Biochemist: How does a minibinder grip a surface where greasy methionines lie among polar and charged side chains? The target is a nuclear transport factor 2 family protein from Chitinophaga.

Target sequence: MIRKIGAFTAMCAILAACTTGDRKVNNNEQLAREYFDHFNNRNWEKMTGMYTDTVAFKDPEFGTDVVLQTHQQIIAKYRGMQTMFPDIRDSIVQLYPSGDKHVIVEFVSTGSSGDSIKFTLPICTIFEFRDGKISKDYTYYNMGEGQ

Starting binder: SSDEVTPEELDELKIFLRQVKNFFGKQVDPNDEAAAKTLVKIIVKLLGSISQRLADEFKDWADKNGPNIDEIIDKLQEIIDAQ

Folding the sequences together gives this model.
Amino acid sequence: MIRKIGAFTAMCAILAACTTGDRKVNNNEQLAREYFDHFNNRNWEKMTGMYTDTVAFKDPEFGTDVVLQTHQQIIAKYRGMQTMFPDIRDSIVQLYPSGDKHVIVEFVSTGSSGDSIKFTLPICTIFEFRDGKISKDYTYYNMGEGQ
Amino acid sequence: SSDEVTPEELDELKIFLRQVKNFFGKQVDPNDEAAAKTLVKIIVKLLGSISQRLADEFKDWADKNGPNIDEIIDKLQEIIDAQ
Repeated sequence: MIRKIGAFTAMCAILAACTTGDRKVNNNEQLAREYFDHFNNRNWEKMTGMYTDTVAFKDPEFGTDVVLQTHQQIIAKYRGMQTMFPDIRDSIVQLYPSGDKHVIVEFVSTGSSGDSIKFTLPICTIFEFRDGKISKDYTYYNMGEGQ
Repeated sequence: SSDEVTPEELDELKIFLRQVKNFFGKQVDPNDEAAAKTLVKIIVKLLGSISQRLADEFKDWADKNGPNIDEIIDKLQEIIDAQ
């Protein structure tokens, strides 16, 4: 009578393990969405905390080469962006998860500086994830279309 | 002493100048007066978070000279190089 509880408990544990296993998916797509939420809320420290301690950046701002960045350099970059463009916003168009390590993000960056400078910039960023952190941030856009 | 720019603050200024060159130096007519005045305000705000002395000096220089965007960029580079 009470001994059925032992068998029931073992059966519940088995079901919980299967349910947990089936739903434990590498969620790099959700991490990328979280990154953009932090960006759009100006949570630079939380956004930067999503990177590895040193991260490989590629961005036309740096020229054609990969540049290693620290968290302090990344925070300084986005603090400067916010100072230039207080209304800066990155709006996701589409996310493309690729394998177990990459997410490709198509988005549009917008911002204004006073009444005389506005940009609308289609951007593609490729994130590489390592152990739930962004280890590469490769960003591509056309400099001539940042009007 | 208390007015010195730290190495971290100097690196912040260098990063900011790179971004100014990217957005203002490449995308805007250097003789656009409204854009130049906007850029001066932005630089004064950033310098004020680091050194109010540098912010005041930059603002006074800009008020006196009425610089275009290229001259503003060159002046910020000069300030960075002097640190």

Structural biologist: Every structure and outcome here is computed, with none measured in an assay. All substitutions are in the binder; residues mentioned with numbers of 60 or above are the target's.

Biochemist: Phe16 rests on Gly80 and Met84, and Ile42 on Thr83 and Met84. Gln19 touches Lys77, Met81 and Met84 and hydrogen-bonds to the Lys77 backbone. Is p.Phe16Asp + p.Gln19Glu + p.Ile42His a gain, a loss or neutral?

Structural biologist: A large predicted loss, with no reliable placement of the binder. Burying carboxylates beside methionines is probably costly.

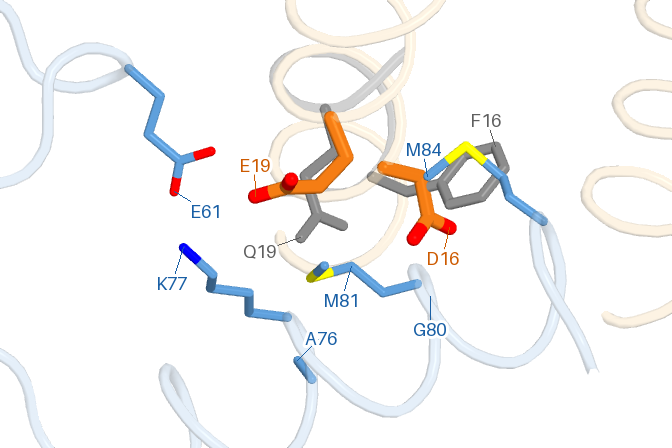
Substitutions p.Phe16Asp + p.Gln19Glu, old side chains gray and new orange, with target Lys77, Gly80 and Met84 in blue. Dashes in these pictures mark polar contacts in a single prediction; only those that persist from model to model count as bonds in the text.

Biochemist: How does p.Ile42Lys alone, against Thr83 and Met84, stack up?

Structural biologist: Behind the start in predicted binding. Lysine keeps both contacts and hydrogen-bonds to the Thr83 backbone, but its charge may suit this spot poorly.

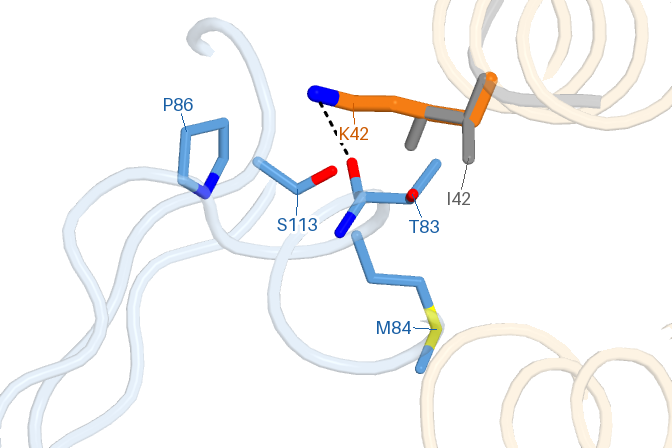
Substitution p.Ile42Lys beside target Thr83 and Met84.

Biochemist: Arg18 lies against Glu61 and Phe62, salt-bridging the former; Asp11 grazes Gln73, and Ala34 grazes Ser116. Should p.Asp11Glu + p.Arg18Phe + p.Ala34Glu keep, gain or lose binding?

Structural biologist: It is expected to keep it, and is not adopted. Phe18 retains both neighbours, so packing may make up for the salt bridge.

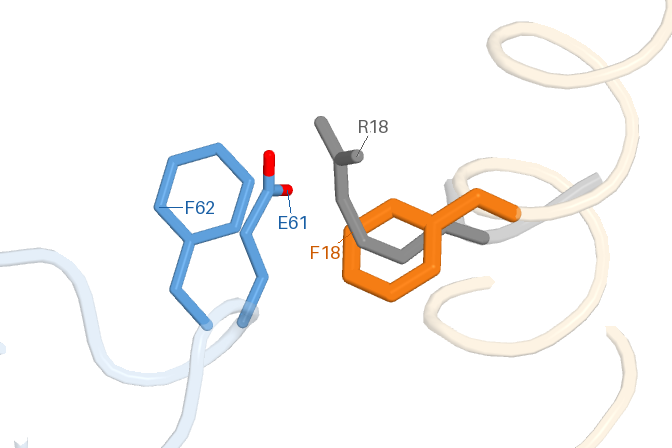
Substitution p.Arg18Phe beside target Glu61 and Phe62.

Biochemist: Ile15 sits on Gln73, Ala76 and Lys77, Gln19 bonds to Lys77, and Asn22 skims Glu61, Tyr141 and Met143. Is p.Ile15Met + p.Gln19Ser + p.Asn22Gln tolerated?

Structural biologist: No, predicted affinity falls sharply. With no dependable bound arrangement, contacts cannot say why.

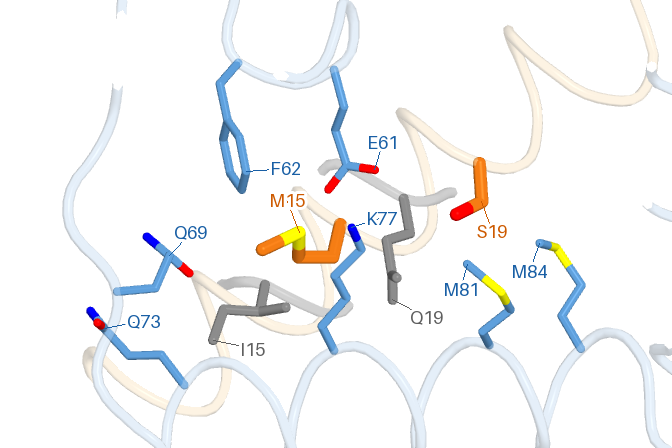
Substitutions p.Ile15Met + p.Gln19Ser near target Gln73, Lys77 and Met84.

Biochemist: How would you label p.Gln19Tyr, replacing only that partner of the Lys77 backbone?

Structural biologist: A large computed loss, again without convincing docking. The ring probably cannot fit where the slender amide bonds.

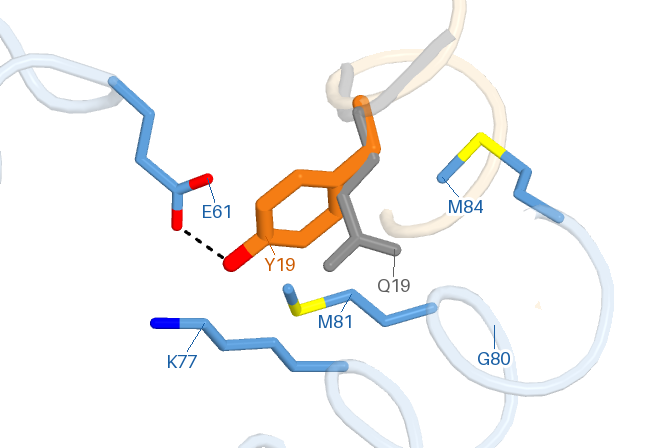
Substitution p.Gln19Tyr near target Lys77, Met81 and Met84.

Biochemist: Val28, in the binder's loop, touches Ile117. Where does p.Val28Phe stand?

Structural biologist: Ahead in the predictions, becoming the best design so far. The ring may cover Ile117 more fully. Elsewhere, Asn22 gains packing with Glu61, Thr38 with Ile117 and Lys45 with Thr83, while Phe23 leaves Met81.

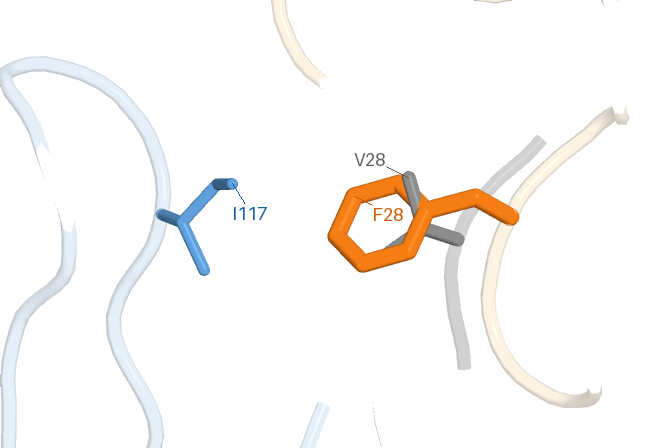
Substitution p.Val28Phe beside target Ile117.

Biochemist: Phe24, on the first helix, also meets Ile117. What is expected of p.Phe24Leu?

Structural biologist: Much weaker predicted binding. Leucine touches Met84 and Ile117, so local contacts hardly explain it. Ile15 loses Gln73 and Lys45 loses Thr83, suggesting that the ring helps seat the binder.

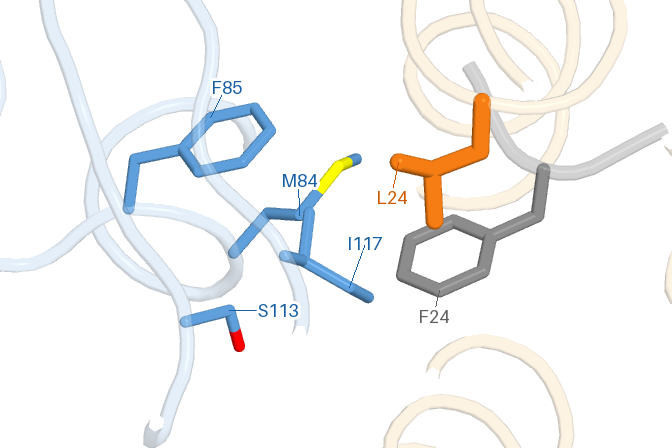
Substitution p.Phe24Leu near target Met84 and Ile117.

Biochemist: Asn22 now contacts Glu61 and Met143, Ile42 contacts Thr83 and Met84, and Leu46 brushes Thr83. Does affinity survive p.Asn22Phe + p.Ile42Phe + p.Leu46Ser?

Structural biologist: Modelled affinity drops. Phe22 adds Pro60 and Tyr141, and Phe42 trades Thr83 for Ser113, but Phe16 loses Gly80. The added bulk may displace the central packing.

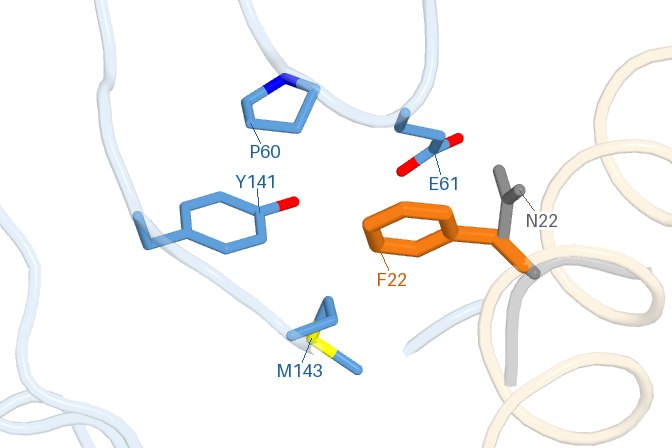
Substitution p.Asn22Phe among target Pro60, Glu61, Tyr141 and Met143.

Biochemist: Gain, loss or neutral for p.Ile42Leu + p.Leu46Met, at those same second-helix positions by Thr83?

Structural biologist: A large predicted loss. Leu42 keeps Met84, but neither new residue holds Thr83. Shape may matter here as well as greasiness.

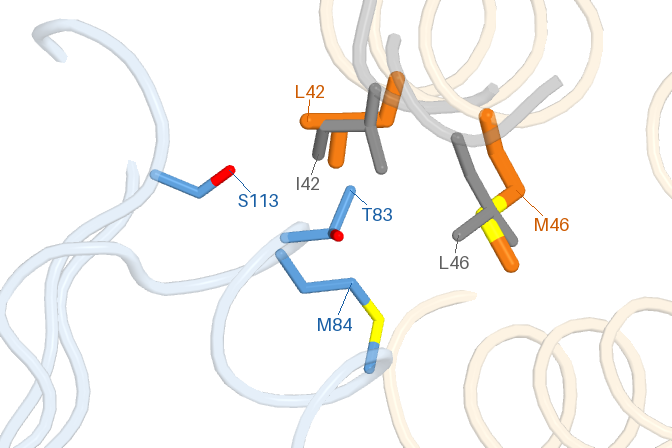
Substitutions p.Ile42Leu + p.Leu46Met near target Thr83 and Met84.

Biochemist: Ala35 only just reaches Ile117. How does p.Ala35Met compare with the best design so far?

Structural biologist: It is predicted to fall behind. Methionine reaches Ser116 and Ile117 but may crowd its neighbours: Phe28 loses Ile117, Thr38 loses Ser113 and Ile42 loses Thr83.

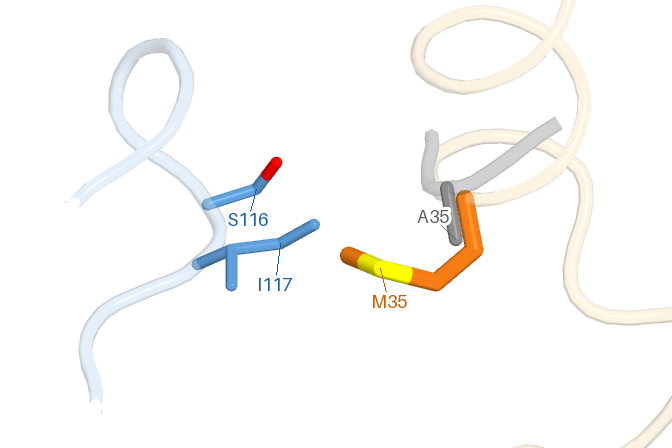
Substitution p.Ala35Met beside target Ser116 and Ile117.

Biochemist: Thr38 lies against Ser113 and Ile117, and Leu46 still brushes Thr83. Would p.Thr38Val + p.Leu46Lys keep, gain or lose binding?

Structural biologist: A gain is predicted, and both carry forward. Val38 keeps those partners without a hydroxyl to bury, and Lys46 settles on Thr83; either could help. Gln19 gains Gly80, though Phe16 loses Met84 and Ile42 loses Thr83.

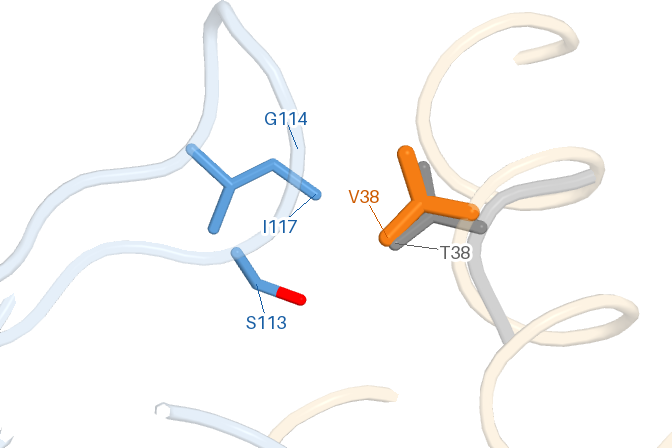
Substitution p.Thr38Val near target Ser113, Gly114 and Ile117.

Biochemist: Is p.Ile15Ser + p.Arg18Asn + p.Gln19Ser tolerated, given the packing around Ala76, the Glu61 salt bridge and the Lys77 backbone bond?

Structural biologist: No, computed affinity falls steeply. Asn18 and Ser19 hydrogen-bond to Glu61, but all those earlier interactions disappear, probably because the replacements are too short.

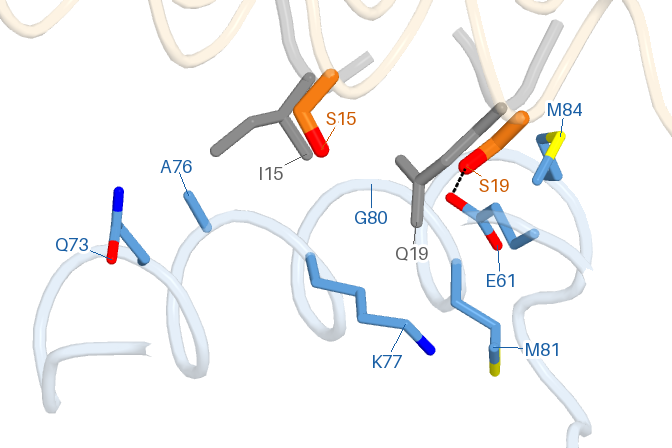
Substitutions p.Ile15Ser + p.Gln19Ser near target Glu61, Ala76 and Lys77.

Biochemist: Glu8 touches Gln72, Gln27 bonds to the Met143 backbone and touches Gln147, and Ile42 meets Met84. Your label for p.Glu8Asp + p.Gln27Lys + p.Ile42Tyr?

Structural biologist: A large modelled loss. Tyr42 hydrogen-bonds to Ser113 and the Met84 backbone, but Val38 loses Ser113, and Asp8 and Lys27 scarcely reach the target. The new bonds apparently cannot compensate.

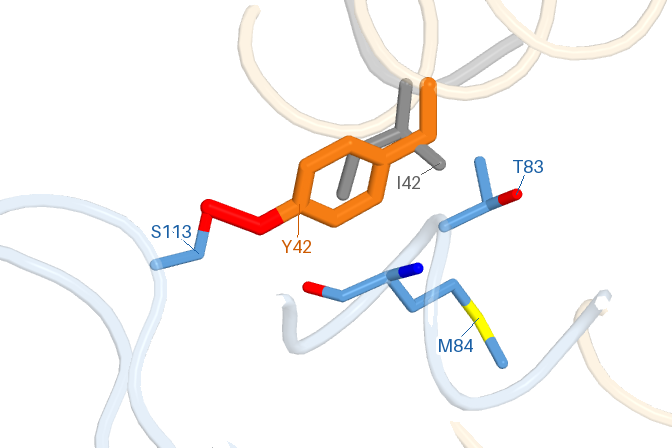
Substitution p.Ile42Tyr near target Met84 and Ser113.

Biochemist: How does p.Ile15Phe fare, where isoleucine spans Gln73, Ala76 and Lys77?

Structural biologist: Far behind, by prediction. The ring contacts Phe62 and Lys77 instead, and Gln19 loses Met84. It seems too large for isoleucine's place on the target helix.

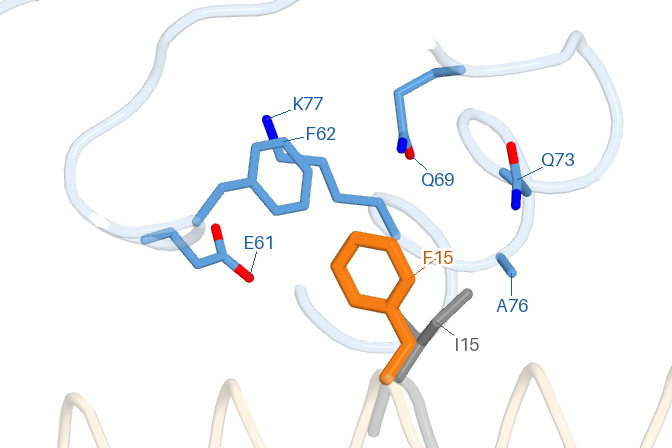
Substitution p.Ile15Phe near target Phe62, Gln73, Ala76 and Lys77.

Biochemist: Asp11 grazes Gln73, Ala34 has no stable partner, and Ile42 rests on Met84. What should p.Asp11Glu + p.Ala34Glu + p.Ile42Val do to binding?

Structural biologist: It is expected to improve it, and all three are kept. The longer Glu11 hydrogen-bonds to Gln73, Glu34 skims Ser116, and Val42 keeps Met84, which Phe16 and Phe24 regain as Gln19 loses it. Valine may leave the rings room, but this step does not isolate it.

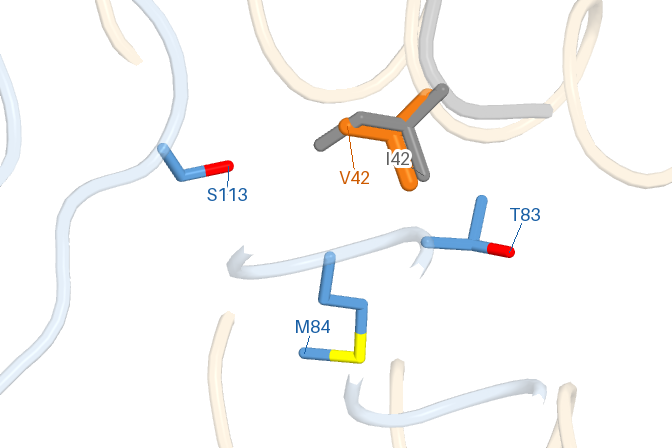
Substitution p.Ile42Val near target Thr83 and Met84.

Biochemist: Lys45 leans on Thr83. Is p.Lys45Arg tolerated?

Structural biologist: Yes, with predicted affinity about unchanged, so lysine stays. Arginine adds a hydrogen bond to the Thr83 backbone while Glu11 loses its bond to Gln73, perhaps an even trade.

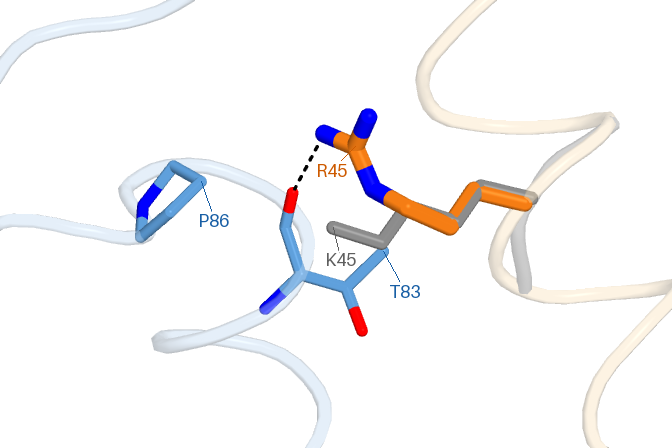
Substitution p.Lys45Arg beside target Thr83 and Pro86.

Biochemist: Which design is best overall?

Structural biologist: The one carrying p.Asp11Glu + p.Val28Phe + p.Ala34Glu + p.Thr38Val + p.Ile42Val + p.Leu46Lys. Its interface is confidently modelled, and it is predicted to bind far better than the start.

Its sequence: SSDEVTPEELEELKIFLRQVKNFFGKQFDPNDEEAAKVLVKVIVKKLGSISQRLADEFKDWADKNGPNIDEIIDKLQEIIDAQ

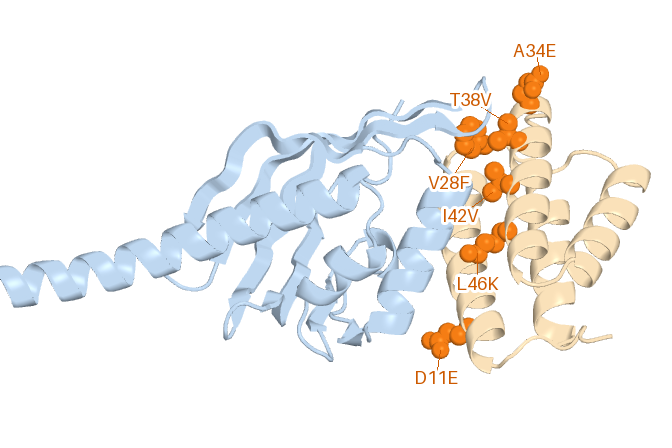
The final complex, target pale blue and binder pale orange, with side chains differing from the start as orange spheres.

Biochemist: So what does this target want?

Structural biologist: The predictions favor a nonpolar cover over target Met84 and Ile117, made of binder phenylalanines at 16, 23, 24 and 28 and compact, beta-branched residues at 38 and 42. Along the target helix they favor Ile15 for packing and Gln19 for its bond to the Lys77 backbone.

Long polar side chains form the rim: Glu8 at Gln72, Glu11 at Gln73, Glu12 at Arg79, Arg18 at Glu61, and Lys45 and Lys46 at Thr83. Positions 18 and 45 appear to allow some variation.

The predictions disfavor aromatic rings at 15 or 19, leucine at 24, methionine at 35 and lysine at 42, as well as combinations that shorten 15 and 19 or put a ring at 42. An added contact or hydrogen bond is no assurance of a better design, especially when neighbouring packing gives way.